Student: The target is an HPt domain-containing protein from Chitinophaga, or possibly one domain of it: MNQDPVFEFSEYFDNTFLLELYQNDIDYALDIFEITLSHYPTVLAELQVSVLENNWEEAILFAHRLKSGIRGLGFTQQANKLGHLHKLITIENAKDTPVINKLCHEIQFSLLSAIPIVRNEMNRMRLYLGMH

The starting minibinder is: SFEAIRQRFKEILSRLWFTIDIKADAKIYRMFKELLAELEESGEEDSITEEEFFELLIERLKGQDDEFQPYVEEFIDVYDEEAEE

Structure prediction before any mutation:
């Protein structure tokens, strides 16, 4: 007995994690990707400003929110880096500001560069849903 | 209609995106879809109002374990705020 093809997330995404999270509910995955893309570039900018101004209370808030949302995109390495940034600010009391600034910049560059990748994956999900 | 219910649910999820864990969000979404499917199977999709649907969903969410309840309270807070709009 043949079954409908299963959607596979492209090489840029943690496919194993996303399949576990969404359990092949691609309608849901698309909703979450759309919601996340509508918010994360703005929150990234807010995180960068907070770090540059040493506003650690806001920086930890934005890093925490981004971590959860970015993990929902399957960007596992970047979510882990956001977790590391959060720990550098909280547990290590922001004592190494140059390291914090460098990590924040790396996260910013990576996630802004990923916007077209997220859009393309959303299109792939839309095509899949239109076939089924 | 189920389309109106889905749109309202999507708006609640959008407002929750920055406040709850994504795995808790996924659990809420799955319970939402299960309730829709149950109502469709029973033929109640044309008879249920949006308010009745979300009251049933919230009741089911409250029936989950204690570790889940902080996320349920966030969902309820957002739902109540949107009801004022």
């Amino acid at each position: 007995m043949n079954q409908d093809p299963v959607f596979e997330f492209s090489e840029y995404f943690d496919n194993t994690f996303l399949l576990e999270l969404y359990q092949n509910d691609i309608d849901y995955a698309l909703d979450i990707f759309e919601i996340t893309l509508s918010h994360y570039p703005t929150v990234l900018a807010e995180l960068q400003v907070s770090v540059l101004e040493n506003n650690w209370e806001e920086a930890i808030l934005f890093a925490h929110r981004l971590k959860s949302g970015i993990r929902g995109l399957g960007f596992t390495q970047q979510a882990n880096k956001l977790g590391h940034l959060h720990k550098l600010i909280t547990i290590e009391n922001a004592k190494d500001t140059p390291v914090i600034n460098k990590l924040c910049h790396e996260i910013q560059f990576s996630l802004l560069s990923a916007i077209p990748i997220v859009r393309n994956e959303m299109n792939r999900m839309r095509l899949y849903l239109g076939m089924h | 209609s189920f389309e109106a219910i889905r749109q309202r649910f999507k708006e609640i999820l959008s407002r929750l995106w920055f406040t709850i864990d994504i795995k808790a969000d996924a659990k809420i979404y799955r319970m939402f879809k299960e309730l829709l499917a149950e109502l469709e199977e029973s033929g109640e999709e044309d008879s249920i109002t949006e308010e009745e649907f979300f009251e049933l969903l919230i009741e089911r969410l409250k029936g989950q374990d204690d570790e889940f309840q902080p996320y349920v309270e966030e969902f309820i807070d957002v739902y109540d705020e949107e009801a004022e709009e």

Where does it sit?

Tutor: On a mostly helical surface. Binder Trp17 lies against target Ile35, Thr36, His39 and Gly69, while the binder's first two helices reach target Leu21, Tyr28 and several acidic residues. All structures and binding effects here are computed and would need confirming by experiment.

Student: What do the binder replacements F18E and D25I do?

Tutor: Computed binding goes up, so this design becomes the parent for the next edits. In the binder's loop, Phe18 packed against target His39, Val43 and Arg65; Glu18 keeps His39 and makes a backbone hydrogen bond with Arg65. In helix 2, Ile25 gives up the aspartate's hydrogen bond to target Tyr28. Either replacement could be responsible.

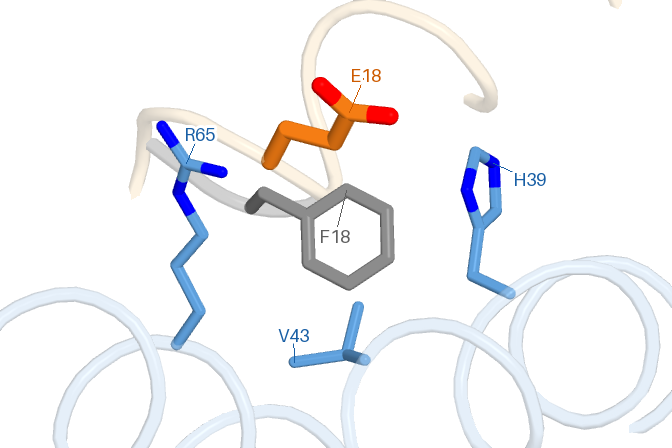
F18E near target His39, Val43 and Arg65, with the old side chain gray, the new one orange and target residues blue. Throughout, dashed lines are the polar contacts of just the one model drawn; the discussion ignores those that don't recur across predictions.

Student: What about R6K with R30Q?

Tutor: Predicted binding is essentially unchanged, and the parent stays. Arg6, in helix 1, only grazed target Asp31, and Arg30, in helix 2, hydrogen-bonded to the backbone of target Leu21. Neither replacement holds a contact, so those links seem dispensable.

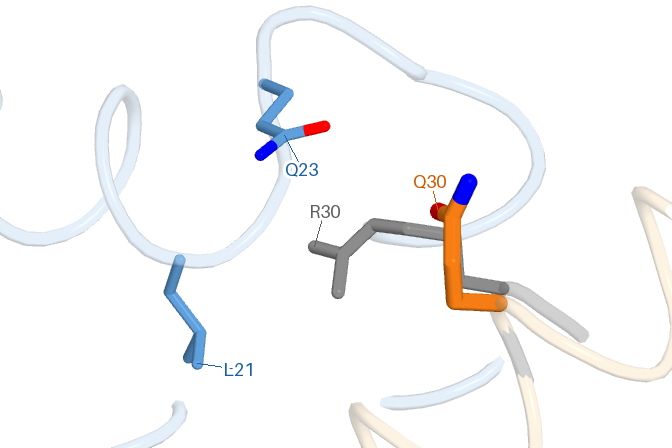
R30Q beside target Leu21 and Gln23.

Student: And I22N?

Tutor: It is predicted to weaken binding. Ile22, in helix 2, packed against target Gly72 and made a backbone hydrogen bond with Ser68. Asn22 also bonds to Ser68 but leans on target Leu21, where a polar amide is probably a poor match.

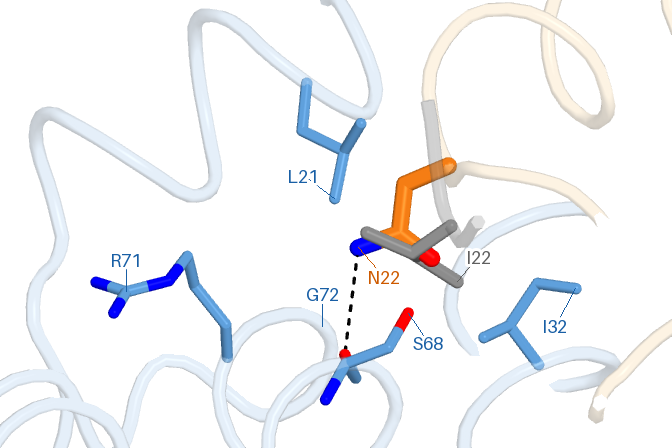
I22N among target Leu21, Ser68 and Gly72.

Student: How do D21L, K23V and K33N fare?

Tutor: Computed binding goes down sharply, and the binder has no reliable placement. The edits remove salt bridges from binder Asp21 to target Arg71 and from binder Lys33 to target Asp25; Lys23 only brushed the target. The lost charge pairs are plausible causes, though neither is isolated.

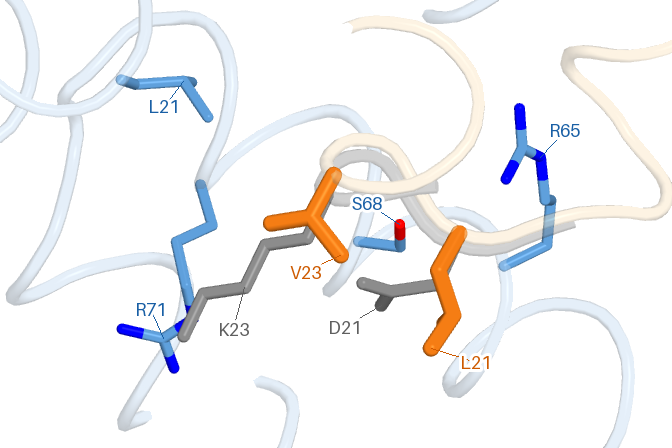
D21L and K23V near target Leu21 and Arg71.

Student: What happens with I22M and Y29F?

Tutor: The predicted effect is strongly negative, again without a trustworthy complex. Phenylalanine lacks the hydroxyl that lets Tyr29, in helix 2, hydrogen-bond to target Asp31, and methionine puts a longer chain by target Gly72. Either might matter.

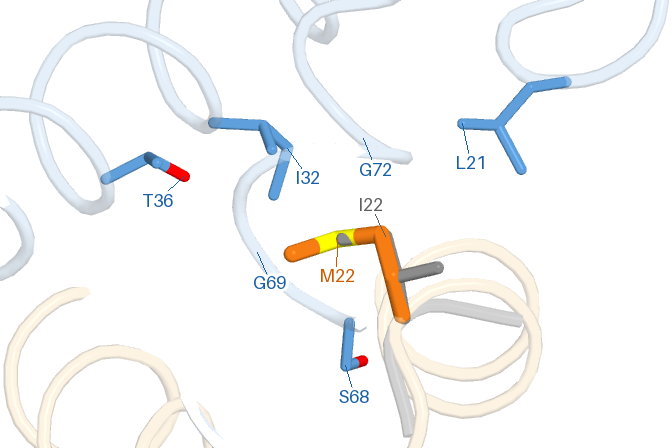
I22M near target Leu21, Ser68 and Gly72.

Student: And Y29R, K33R and D65A together?

Tutor: Predicted binding is greatly reduced. Arg29 still rests on target Tyr28 but loses the tyrosine's contacts with Asp31, which may contribute. Arg33 preserves the salt bridge to target Asp25, and binder position 65 stays off the interface.

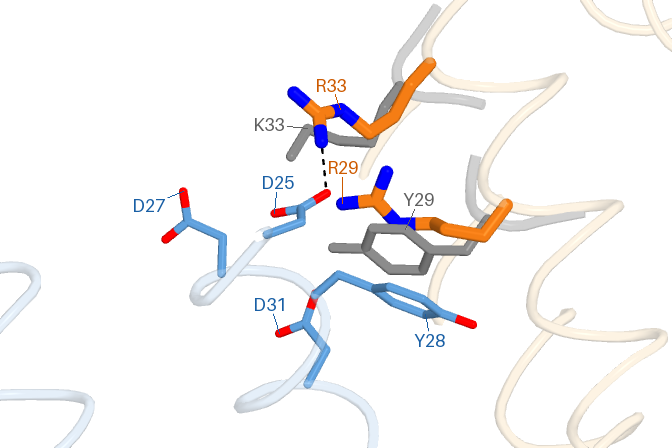
Y29R and K33R by target Asp25, Tyr28 and Asp31.

Student: What comes of I22P, I25M and K27F?

Tutor: Computed binding goes down. Met25 packs against target Tyr28 and Ile32, and Phe27 makes no lasting contact. Pro22 meets target Leu21 and Arg71, but the backbone bond to Ser68 disappears. Proline has no backbone NH to donate, which could be part of the cost.

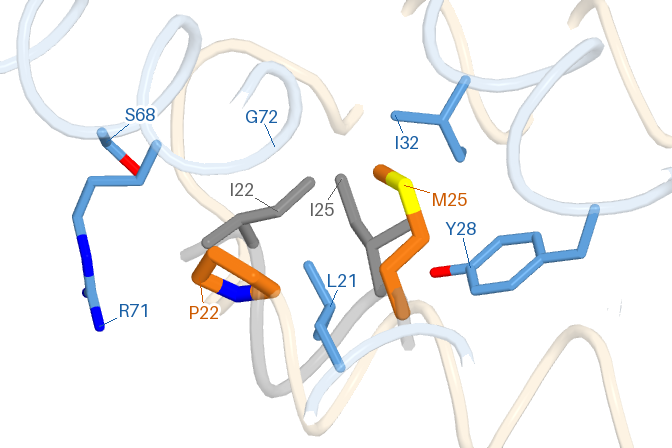
I22P and I25M near target Leu21, Tyr28, Ile32 and Arg71.

Student: How about I22R with I25V?

Tutor: The pair is predicted to weaken binding. Val25 packs against target Tyr28, but Arg22 only skims the surface, losing the isoleucine's hold on Ser68 and Gly72. Binder Trp17 and Glu18 lose contacts too, suggesting that the neighboring loop is disturbed.

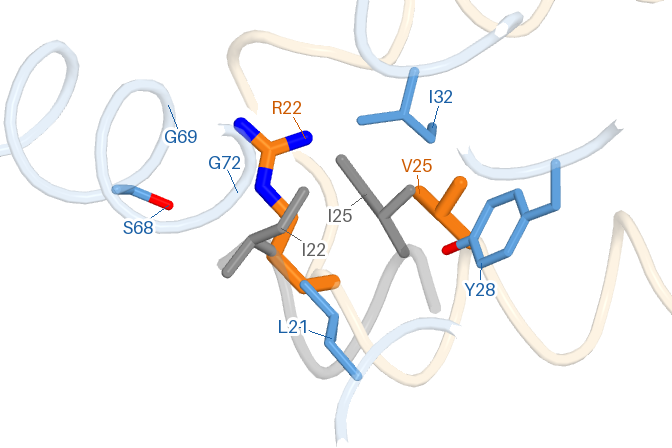
I22R and I25V near target Tyr28, Ser68 and Gly72.

Student: What do S14T, D21E and Y29R give?

Tutor: Predicted binding is heavily reduced, with no dependable binding arrangement. In the parent, Ser14 of helix 1 hydrogen-bonds to target His39, Asp21 pairs with target Arg71, and Tyr29 bonds to target Asp31. All are altered at once, so the cause is unclear.

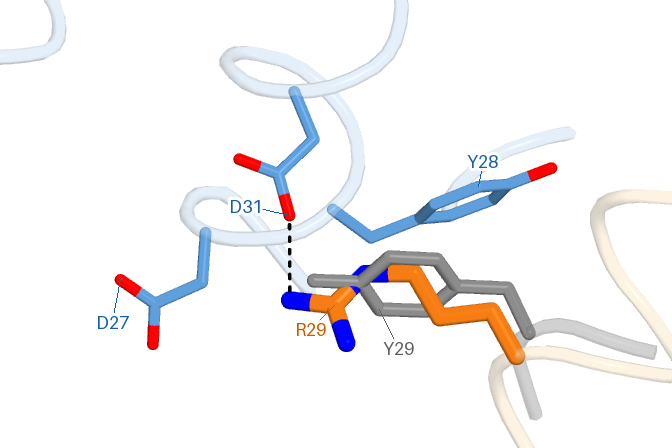
Y29R near target Asp27, Tyr28 and Asp31.

Student: And R6Q, I22D and R30E?

Tutor: The predicted effect is negative. Asp22 gains a salt bridge to target Arg71 and further bonding to Ser68, yet leaves Gly72. Gln6 and Glu30 make no stable contacts. The new polar bonds may not repay the cost of stripping water from a carboxylate, though the other replacements cloud that reading.

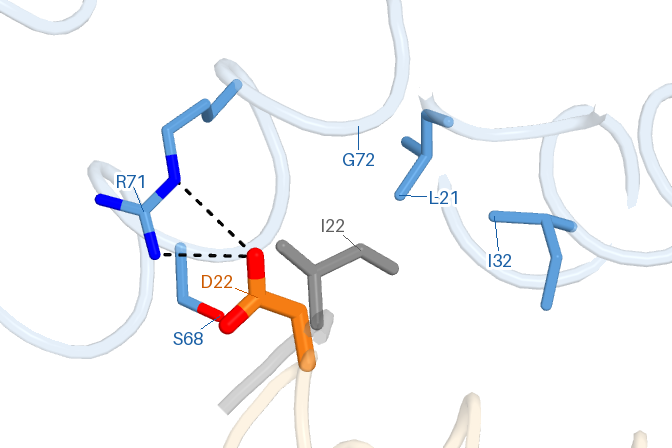
I22D beside target Ser68, Arg71 and Gly72.

Student: What does K10L do?

Tutor: Computed binding holds about level, so it is not kept. Leu10, in helix 1, still packs against target Asp31 but loses the lysine's salt bridges to Asp31 and Glu34. Those apparently add little here.

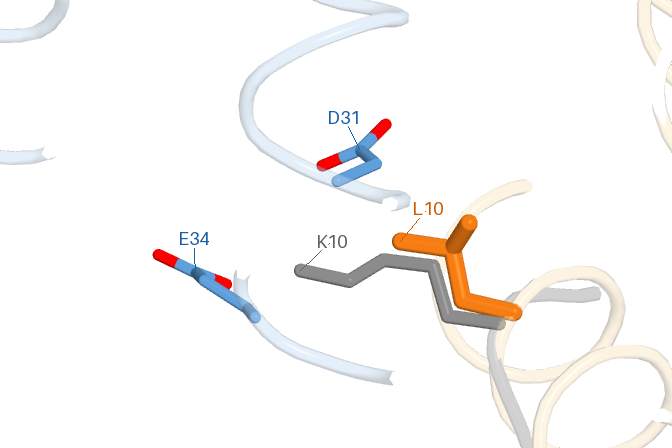
K10L facing target Asp31 and Glu34.

Student: And E18G?

Tutor: Computed binding goes up substantially, and this is the new parent. Gly18 gives up the glutamate's contact with target His39 and hardly touches anything. Next door, however, binder Trp17 gains packing against target Leu66 and hydrogen bonds involving Arg65 and Gly69. Glycine's small size and flexible backbone probably let the tryptophan settle more closely.

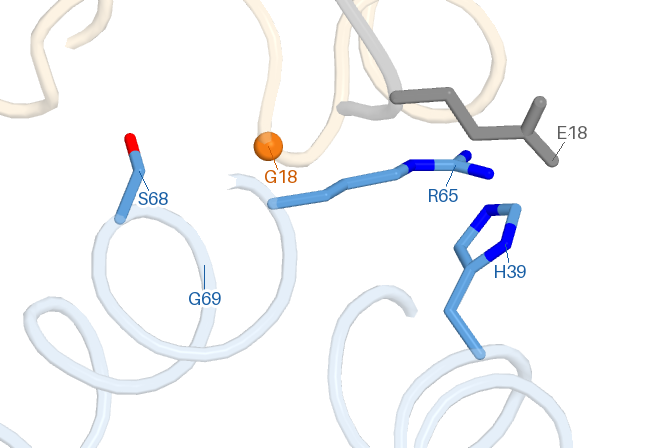
E18G near target His39, Arg65, Ser68 and Gly69.

Student: What about Y29R, L56K and D65A?

Tutor: Predicted binding is about the same, and the parent stands. Arg29 keeps target Tyr28 and trades the tyrosine's Asp31 contacts for a salt bridge to target Asp25, perhaps an even exchange. Binder positions 56 and 65 have no persistent target contact.

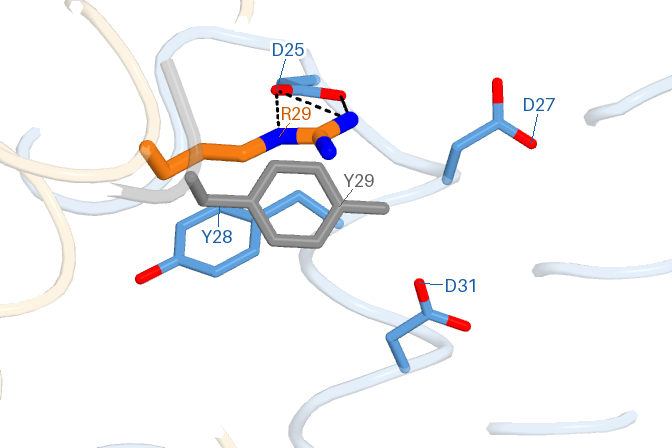
Y29R among target Asp25, Tyr28 and Asp31.

Student: How do I22V, I25L and Y29R fare?

Tutor: Predicted binding is improved, and all three carry forward. Val22 keeps target Leu21 and Arg71 while leaving Gly72, Leu25 remains in glancing contact, and Arg29 again pairs with target Asp25. Binder Leu13 now packs against target Tyr28 and Ile35. A subtle reseating may explain the gain, but no single replacement can be credited.

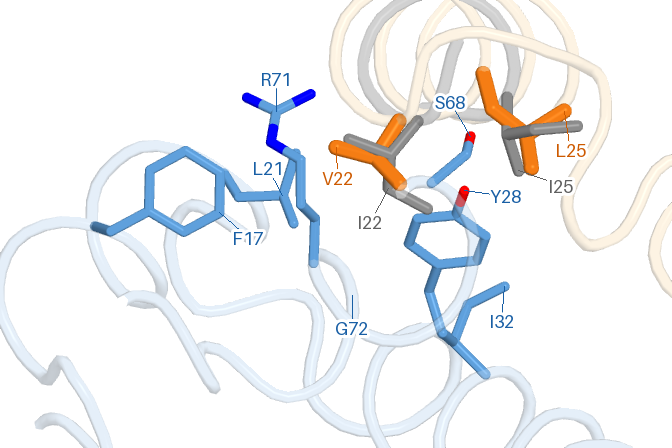
I22V and I25L near target Leu21, Tyr28, Ile32 and Arg71.

Student: What happens with L13M?

Tutor: It is predicted to weaken binding markedly. Met13, in helix 1, only brushes target Tyr28 and Ile35, where leucine packed against both. The branched shape seems to fill that space better than a flexible, unbranched chain.

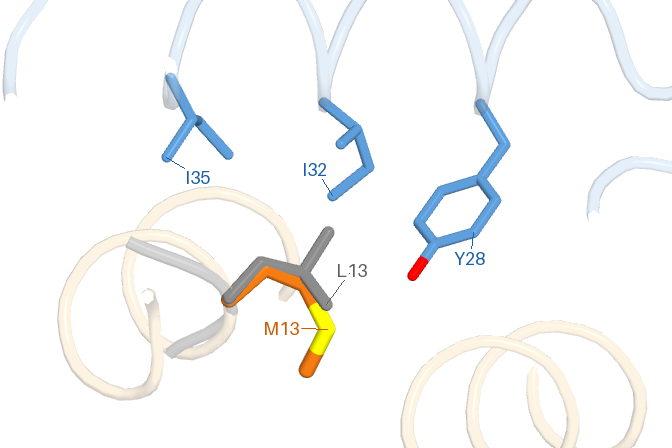
L13M beside target Tyr28, Ile32 and Ile35.

Student: And R29I?

Tutor: Computed binding goes down steeply. Ile29 packs against target Tyr28 and Ile32 but cannot keep the salt bridge to Asp25, and binder Lys10 loses its acidic partners. Position 29 appears to need a polar tip, as both tyrosine and arginine offer.

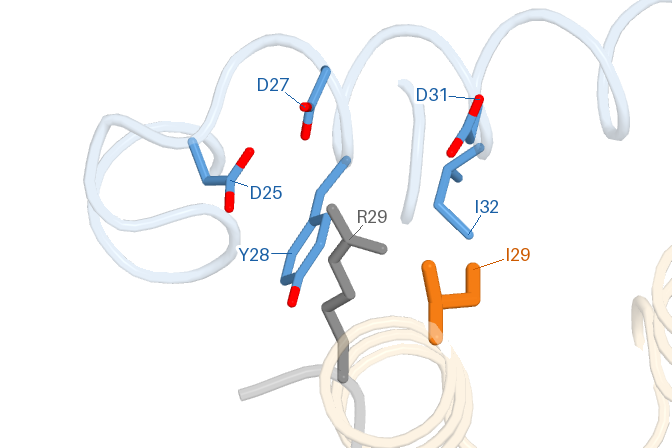
R29I near target Asp25, Tyr28 and Ile32.

Student: What about S14D?

Tutor: The predicted effect is roughly neutral, so serine stays. Asp14 loses the backbone bond to target His39 but still hydrogen-bonds to that residue and packs against Ile35, which may be enough.

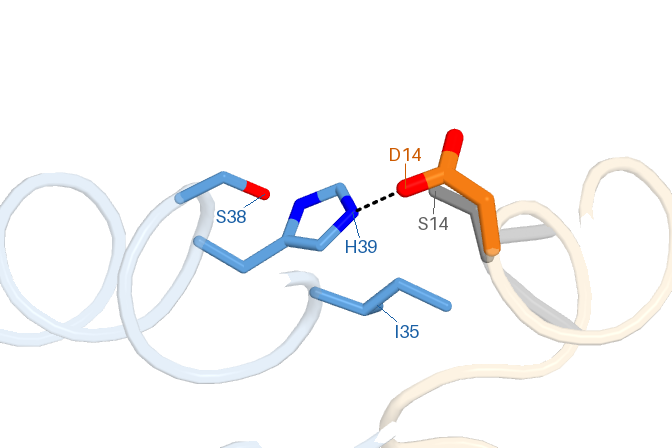
S14D beside target Ile35, Ser38 and His39.

Student: Which design is best overall?

Tutor: The one carrying F18G, I22V, D25L and Y29R relative to the start. Its interface is confidently modelled, and its predicted binding is greatly improved: SFEAIRQRFKEILSRLWGTIDVKALAKIRRMFKELLAELEESGEEDSITEEEFFELLIERLKGQDDEFQPYVEEFIDVYDEEAEE

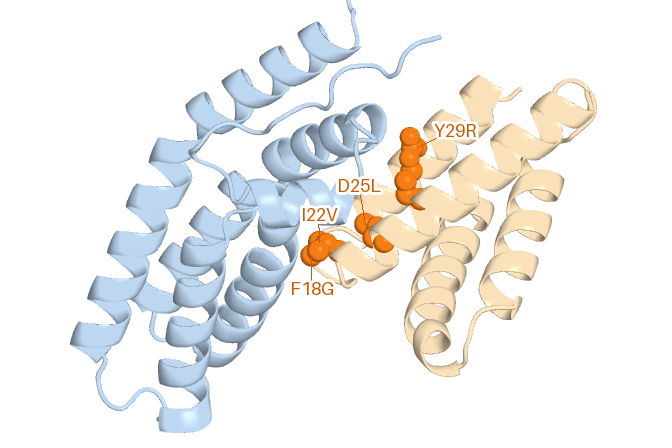
The final complex, with the target pale blue, the binder pale orange and side chains that differ from the start as orange spheres.

Student: So what does this target want from a binder?

Tutor: The predictions favor Trp17 nestled among target Ile35, Thr36, His39, Tyr40 and Leu66, with glycine next to it at 18. They favor leucine at binder position 13, against target Tyr28 and Ile35, and a small hydrogen-bonding residue at 14, facing His39. Position 22 suits a compact, branched hydrophobic side chain, valine or isoleucine, by target Leu21.

Around that core, they favor Arg29 resting on target Tyr28 and reaching Asp25, or tyrosine bonding to Asp31. The best design also keeps binder Asp21 paired with target Arg71 and Lys33 with target Asp25, though neither is tested alone. The charges at 10 and 30 seem less important. The predictions argue against methionine at 13, a bulky residue at 18, polar residues at 22 and a purely hydrophobic side chain at 29.